The target is the ubiquitin and WLM domain-containing metalloprotease SPCC1442.07c of Schizosaccharomyces pombe, possibly just one domain of it. The site is a patch of beta strands and their neighbouring loops, and the binder is a 122-residue nanobody. Every structure and outcome here is a computational prediction, and none comes from an assay.

Target sequence: GSIYTFNELVVLDYPHKDRALRYLERLRDDTGIKKIMDSHRWTVPLLSEMDPAEHTRHDSKTLGLNHNQGAHIELRLRTDRYDGFRDYKTVKSTLIHQLTHNVHGEHDSSFWELFRQLTKEADAADLL

Starting nanobody: DVQLVESGGGSVQAGGSLRLSCAASGRAPSSVMDAWFRQAPGKEREFVVAIFSKNKRTSYADSVKGRFTISVDNAKDTVYLQMNSLKPEDTAVYYCAAILATKGRRKLKEYWGLGTQVTVSS

Co-folded model of the target and the binder:
């Protein structure tokens, strides 16, 4: 298959881990995500669930992490109760935010311009 | 804590071979992924290869497929990268990386080596 994808998906030992895995699979297989990764030639070796007990802040910076320019992306999938899951559109937007960090480390104007572009590309793919 | 130390880098003529090693020091933790990345001057770091401890599946960048082979010696806590048919475009600093699971698999932690230089002359 395409090398512009997430090579491995990992979830943590919390309740409903099978649903958490399916959540990551849905993101990997999302038409918009696939489109933007293919267009930008991005390979992310590992996409994983973020420990719900870590990073207590609830802004976009704490909802996901991008380690070493896309070597490892973490996403917060769960609510504060750990047995519920966050809205898909919010988590997908967080993933696009983390993919933007493959190019821009700081939240400057270039970062937000690329983030908006990627969001438009993904949304356009979803209209099909 | 865990430290990764690369060795085996150096200079070689095009068509030659090198074998890189990445030794882990400290306790022998559960590995999720072991990988190699490389970075040439003025370029972004690029993925080379990963091996995932589930199933021992491997994934290679197209540019190295068929020429490079990753392997793991769990008894020595060492990851290897065998590089054959080397080309000048393989010149880069090579970094090993590991993603390890902590107690209960409730946390993943990422470790990187400091890198080893590989230079391939034409």
């Amino acid at each position: 298959g395409s090398i512009y994808t997430f090579n491995e998906l990992v979830v943590l030992d919390y309740p409903h881990k099978d649903r958490a895995l399916r959540y990551l699979e849905r993101l990997r297989d999302d038409t918009g995500i696939k489109k933007i990764m293919d267009s930008h030639r991005w390979t992310v070796p590992l996409l994983s669930e973020m420990d719900p007990a870590e990073h207590t802040r609830h802004d976009s910076k704490t909802l996901g992490l991008n380690h070493n320019q896309g070597a490892h992306i973490e996403l917060r999938l769960r609510t504060d109760r750990y047995d519920g899951f966050r809205d898909y559109k919010t988590v997908k937007s967080t993933l696009i935010h983390q993919l933007t960090h493959n190019v821009h480390g700081e939240h400057d104007s270039s970062f937000w311009e690329l983030f908006r572009q990627l969001t438009k590309e993904a949304d356009a793919a979803d209209l099909l | 804590d865990v430290q990764l130390v690369e060795s085996g880098g150096g200079s070689v003529q095009a068509g030659g071979s090198l074998r890189l090693s990445c030794a882990a020091s400290g306790r022998a933790p559960s590995s999720v992924m072991d990988a190699w990345f490389r970075q040439a001057p003025g370029k972004e770091r690029e993925f080379v290869v990963a091996i995932f401890s589930k199933n021992k599946r491997t994934s290679y960048a197209d540019s190295v497929k068929g020429r490079f082979t990753i392997s793991v010696d769990n008894a020595k806590d060492t990851v290897y990268l065998q590089m054959n048919s080397l080309k000048p475009e393989d010149t880069a600093v090579y970094y090993c990386a590991a993603i390890l699971a902590t107690k209960g698999r409730r946390k993943l932690k990422e470790y990187w080596g400091l890198g080893t230089q590989v230079t391939v002359s034409s």

Numbering is sequential along each chain, with no antibody scheme. The target's strands present Glu8, Val10, Leu46 and His72, while its loops supply Asn7, Leu12 to Tyr14, Pro45 and Asn68. All edits are in the binder, and each is made on the current lead, the best design so far.

## Step 1: Arg105

With glycine in place of Arg105 in CDR3, predicted binding is much stronger. Both residues make a backbone-to-backbone hydrogen bond with target Asp13, which needs no side chain. Elsewhere, binder Phe37 gains packing against target Asn68, binder Asn55 a hydrogen bond to target Glu8, and binder Lys103 a salt bridge to target Asp51. Glycine's flexibility may let the loop settle more comfortably. This variant becomes the current lead.

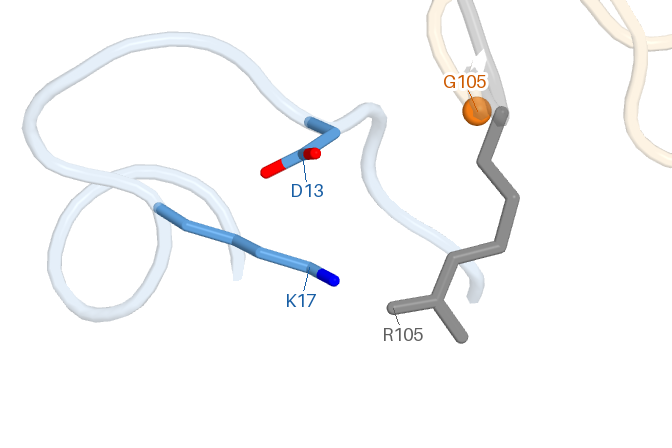
Glycine (orange, new) in place of Arg105 (gray, old), with target Asp13 and Lys17 in blue. The close-ups each come from a single predicted structure, whose polar contacts are dashed; a bond that most other predictions lack is treated as absent in the text.

## Step 2: Pro29

Serine in place of Pro29 in CDR1 is expected to help. Neither residue holds a steady contact with the target, and the only gain is binder Ser59 packing against target Asn7, so the contacts do little to explain the result. Ser29 is carried forward.

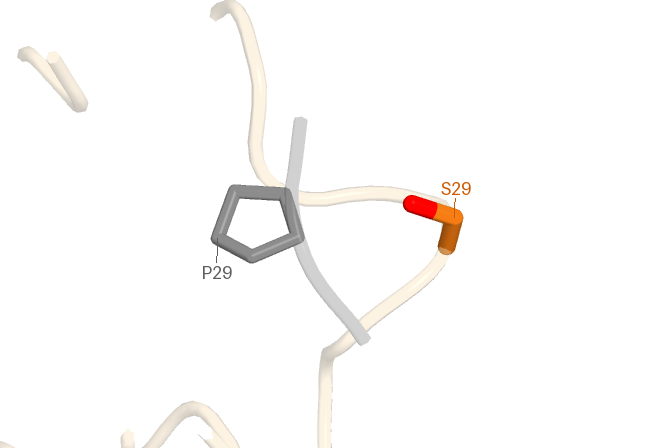
Serine in place of Pro29, with the old binder overlaid on the new pose and no target residue near enough to draw.

## Step 3: Ile99

Lysine in place of Ile99 in CDR3 is predicted to be tolerated, with no real change. Like isoleucine, lysine rests against target Leu46 and His72, probably through its hydrocarbon stem. It adds a hydrogen bond to that histidine, while binder Leu108 loses contact with target Leu12. The current lead keeps Ile99.

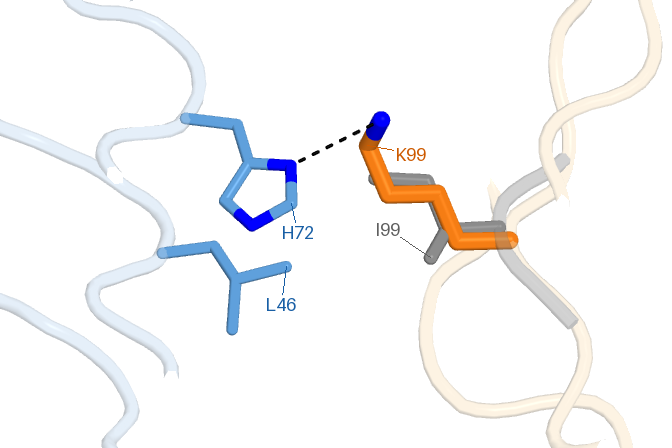
Lysine in place of Ile99, beside target Leu46 and His72.

## Step 4: Gly104 and Lys107

Aspartate in place of Gly104 and phenylalanine in place of Lys107, both in CDR3, have a strongly negative predicted effect. In the current lead, Gly104 grazes target Asp13 and Lys107 forms a salt bridge with target Glu54. The variant cannot be placed reliably. Adding an acid and removing a base plausibly suits this acidic surface poorly, though neither edit is isolated. Both are dropped.

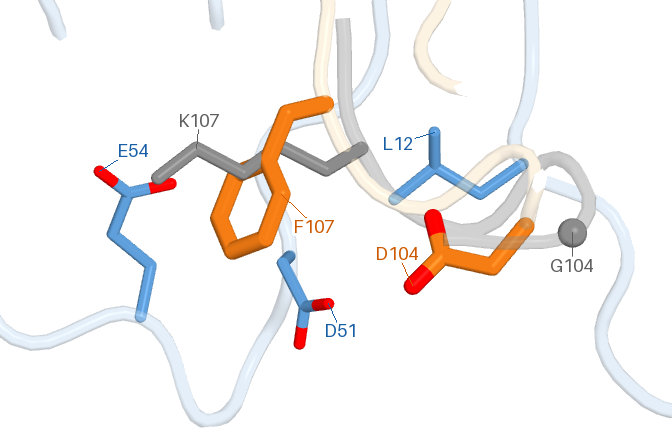
Aspartate in place of Gly104 and phenylalanine in place of Lys107, with target Leu12, Asp51 and Glu54.

## Step 5: Val32

Tyrosine in place of Val32 in CDR1 is predicted to be very damaging. Valine makes a compact hydrophobic contact with target Val10, whereas the variant has no dependable pose. The aromatic ring may be too large for the space. Val32 stays.

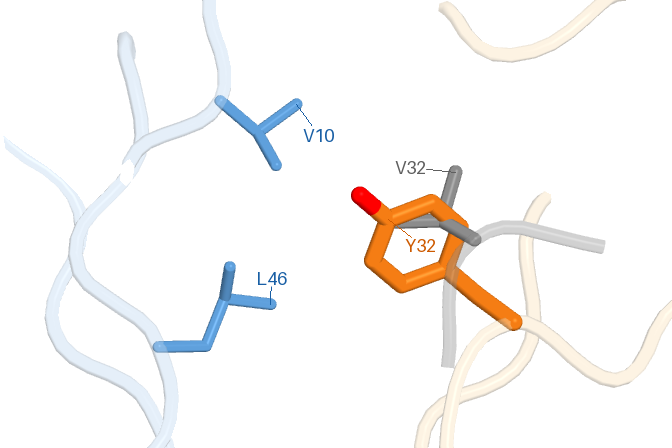
Tyrosine in place of Val32, with target Val10 and Leu46.

## Step 6: Phe52 and Gly105

With histidine in place of Phe52 in CDR2 and leucine in place of Gly105 in CDR3, the modelled interface deteriorates sharply. Histidine keeps phenylalanine's packing with target Glu8 and Pro45, trades Asn7 for Leu46, and hydrogen bonds to the Pro45 backbone. Leucine preserves the backbone bond to target Asp13. However, binder Val32 and Leu108 both lose target Val10, and binder Ser59 stops packing against target Asn7. A more polar ring or a less flexible loop could be responsible. Neither edit is kept.

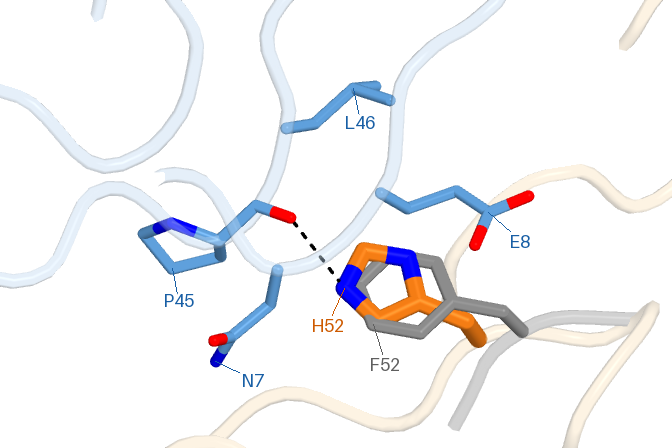
Histidine in place of Phe52, with target Asn7, Glu8, Pro45 and Leu46.

## Step 7: Leu108

Lysine in place of Leu108 in CDR3 makes predicted binding far weaker. Leucine lies against target Val10 and Leu12, and with lysine no convincing arrangement emerges. Burying a charge on this hydrophobic patch is likely costly. The current lead retains leucine.

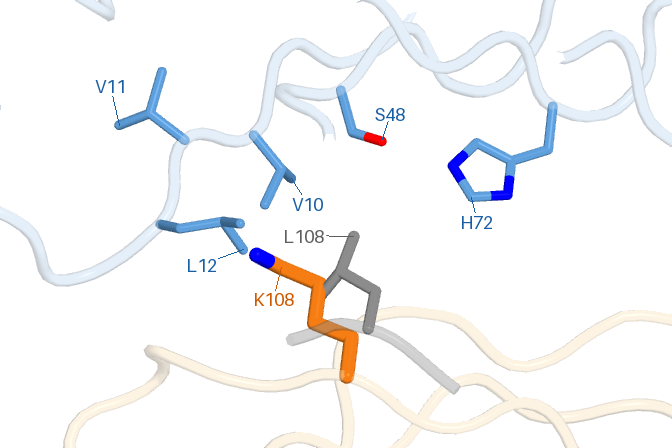
Lysine in place of Leu108, overlaid on the earlier pose, with target Val10, Val11, Leu12, Ser48 and His72.

## Step 8: Gly104

Asparagine in place of Gly104 leaves predicted binding about the same. Either residue only brushes target Asp13, suggesting that this part of CDR3 has room for a neutral side chain. Binder Val32 loses its contact with target Val10. The edit is not adopted.

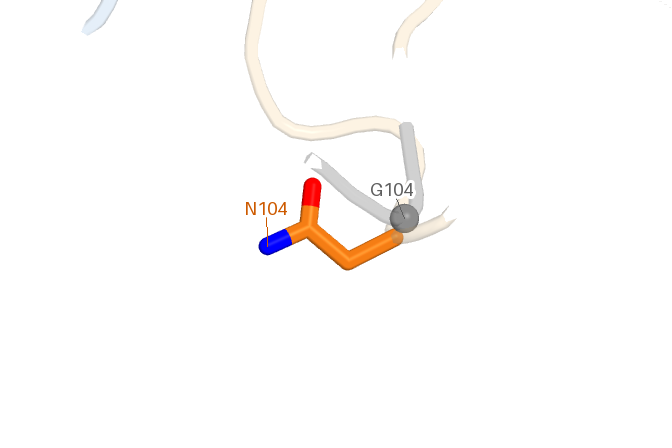
Asparagine in place of Gly104, with no target residue close enough to show.

## Step 9: Ser59

Threonine in place of Ser59 in CDR2 has a neutral predicted effect. Both carry a hydroxyl, and both hydrogen bond to target Asn7, which may be what matters here. Packing against that asparagine disappears, as does the contact of binder Val32 with target Val10. Serine remains.

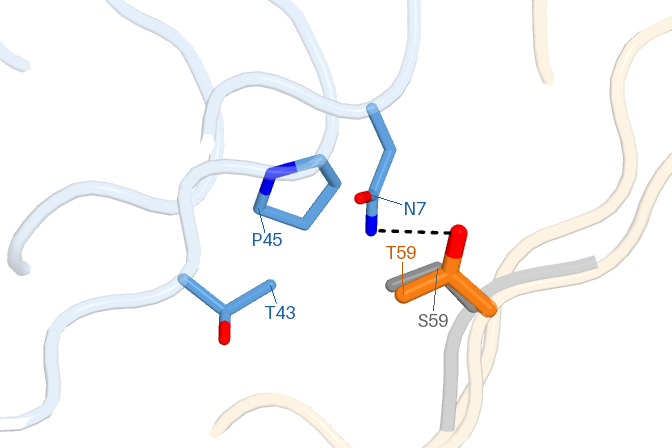
Threonine in place of Ser59, with target Asn7, Thr43 and Pro45.

## Step 10: Glu110

Serine in place of Glu110 in CDR3 is expected to hurt badly. Glutamate only skims target His67, Asn68 and His72, and serine makes no lasting contact. Binder Val32 also loses target Val10, but that happens without penalty in steps 8 and 9. Glutamate's reach or charge may matter, although these light contacts do not explain so large an effect. Glu110 stays.

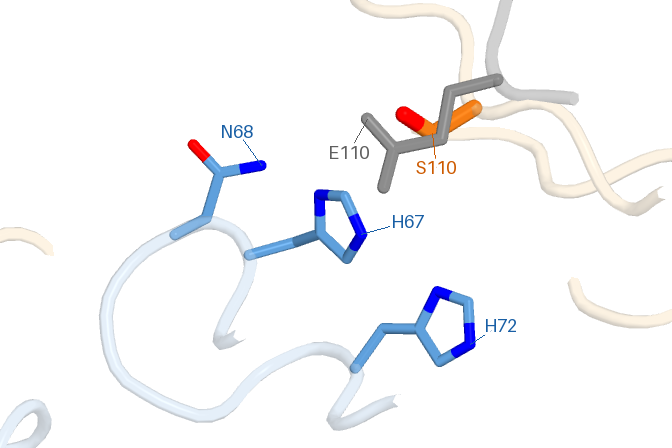
Serine in place of Glu110, with target His67, Asn68 and His72.

## Step 11: Gly104 and Arg106

Aspartate in place of Gly104, together with isoleucine in place of Arg106, is predicted to be severely damaging. In the current lead's CDR3, Gly104 lightly touches target Asp13, while Arg106 hydrogen bonds to that residue's backbone and packs against it and target Tyr14. The variant yields no trustworthy pose. As in step 4, the loop becomes more negative beside an acidic surface, so repulsion, lost arginine contacts or both may contribute. The pair is discarded.

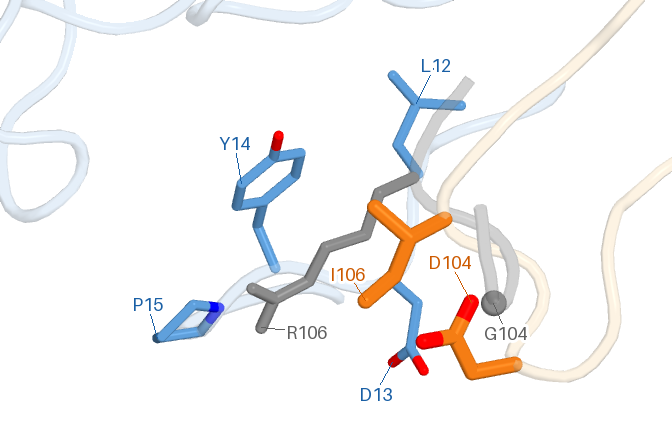
Aspartate in place of Gly104 and isoleucine in place of Arg106, overlaid on the earlier pose, with target Leu12, Asp13, Tyr14 and Pro15.

## Step 12: Ile99

With serine in place of Ile99, predicted binding is much weaker. Isoleucine covers target Leu46 and His72, while the variant's placement is uncertain. Since lysine is tolerated here, the likely requirement is enough hydrocarbon to reach this surface, which serine lacks. The current lead is unchanged.

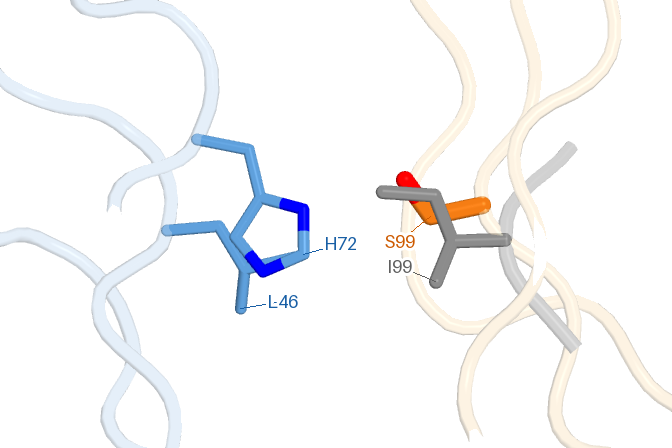
Serine in place of Ile99, with target Leu46 and His72.

## Step 13: Val32

Isoleucine in place of Val32 is predicted to be tolerated, without gain. It preserves valine's contact with target Val10, though binder Ser59 no longer packs against target Asn7. One extra carbon apparently fits where tyrosine's ring does not. Valine is retained.

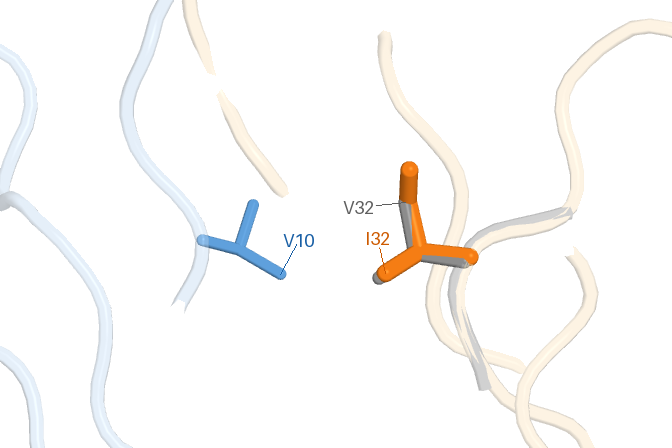
Isoleucine in place of Val32, beside target Val10.

## Step 14: Asn55 and Arg106

With tyrosine in place of Asn55 in CDR2 and valine in place of Arg106 in CDR3, the modelled interface deteriorates greatly. The binder adopts a different pose. Position 55 exchanges its hydrogen bond to target Glu8 for packing against target Val10 and Leu46, and valine keeps none of arginine's contacts with target Asp13 and Tyr14. This echoes step 11 in suggesting that Arg106 is an anchor, but the tyrosine could also drive the shift. Both edits are set aside.

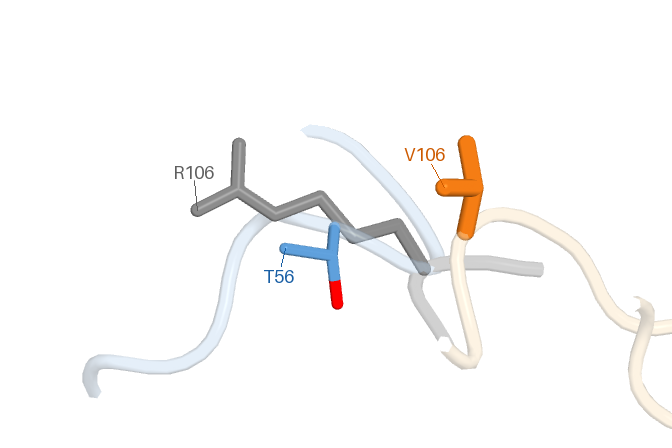
Valine in place of Arg106, with the old binder overlaid on the new pose and target Thr56 drawn.

## Step 15: Lys54 and Lys107

Arginine in place of Lys54 in CDR2 and arginine in place of Lys107 in CDR3 are together predicted to be advantageous. Binder position 54 goes from a glancing contact with target Glu8 to a salt bridge. Arg107 keeps the salt bridge to target Glu54 and adds packing against it and target Asp51. Hydrogen bonds are lost from binder Asn55 to target Glu8 and from binder Arg57 to the target's Asn7 backbone. Arginine's longer reach and broad charged group may suit these carboxylates, though the credit cannot be divided. Both edits enter the current lead.

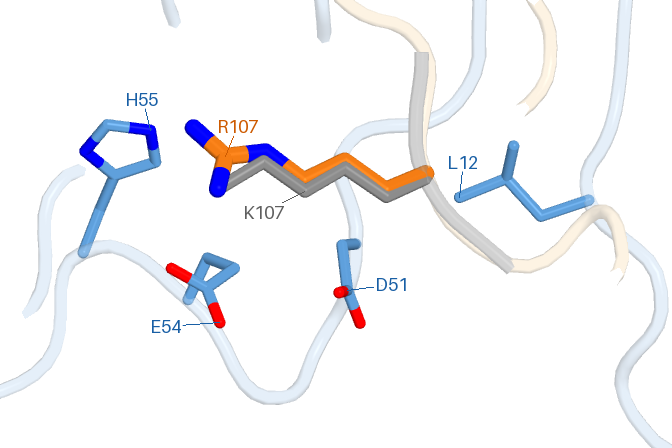
Arginine in place of Lys107, with target Leu12, Asp51, Glu54 and His55.

## Step 16: Phe52 and Ala101

With isoleucine in place of Phe52 in CDR2 and arginine in place of Ala101 in CDR3, the modelled interface improves. Isoleucine retains the packing against target Asn7, Glu8 and Pro45. Arginine hydrogen bonds to the backbone of target Val11, where alanine has no steady contact. Binder Val32 gains target Leu46, and binder Met33 and Ala50 gain target Pro45. In the binder's framework, Phe37 loses target Ala71, while Glu44 loses packing and Arg45 a backbone hydrogen bond with target Gln69. The benefit may come from closer seating around the smaller isoleucine, from the new hydrogen bond, or from both. The two edits are kept.

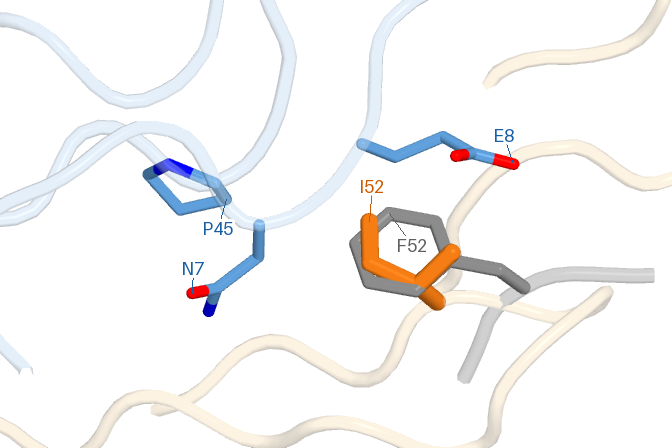
Isoleucine in place of Phe52, with target Asn7, Glu8 and Pro45.

## What the target wants

The best design overall is that of step 16, with predicted binding much stronger than at the start. It carries Ser29, Ile52, Arg54, Arg101, Gly105 and Arg107.

Final nanobody: DVQLVESGGGSVQAGGSLRLSCAASGRASSSVMDAWFRQAPGKEREFVVAIISRNKRTSYADSVKGRFTISVDNAKDTVYLQMNSLKPEDTAVYYCAAILRTKGGRRLKEYWGLGTQVTVSS

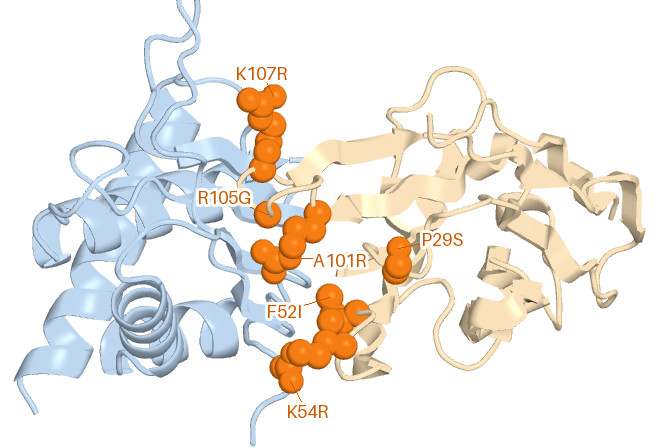
The whole final complex, with the target pale blue, the binder pale orange and side chains that differ from the start as orange spheres.

The predictions favor medium-sized aliphatic side chains over the hydrophobic centre of the site: binder Leu108 on target Val10 and Leu12, and binder Val32, Met33 and Ile99 on target Leu46. Binder Phe47, Ala50 and Ile52 gather around target Pro45.

Around this centre they favor polar and basic residues. Binder Arg54 pairs with target Glu8, and binder Asn55 and Arg57 hydrogen bond to target Asn7. Binder Arg101, Gly105 and Arg106 hold the target backbone at Val11 and Asp13, and binder Glu110 hydrogen bonds to target Asn68, which framework residues also contact. Support for Ile52 and the arginines at 54, 101, 106 and 107 comes only from paired edits, and Arg107 is not among the final contacts.

The predictions argue against a bulky ring at binder position 32, a very short side chain at 99 or 110, a charge at 108 and a large residue at 105. They also disfavor combinations that remove a base at 106 or 107 while adding an acid beside target Asp13.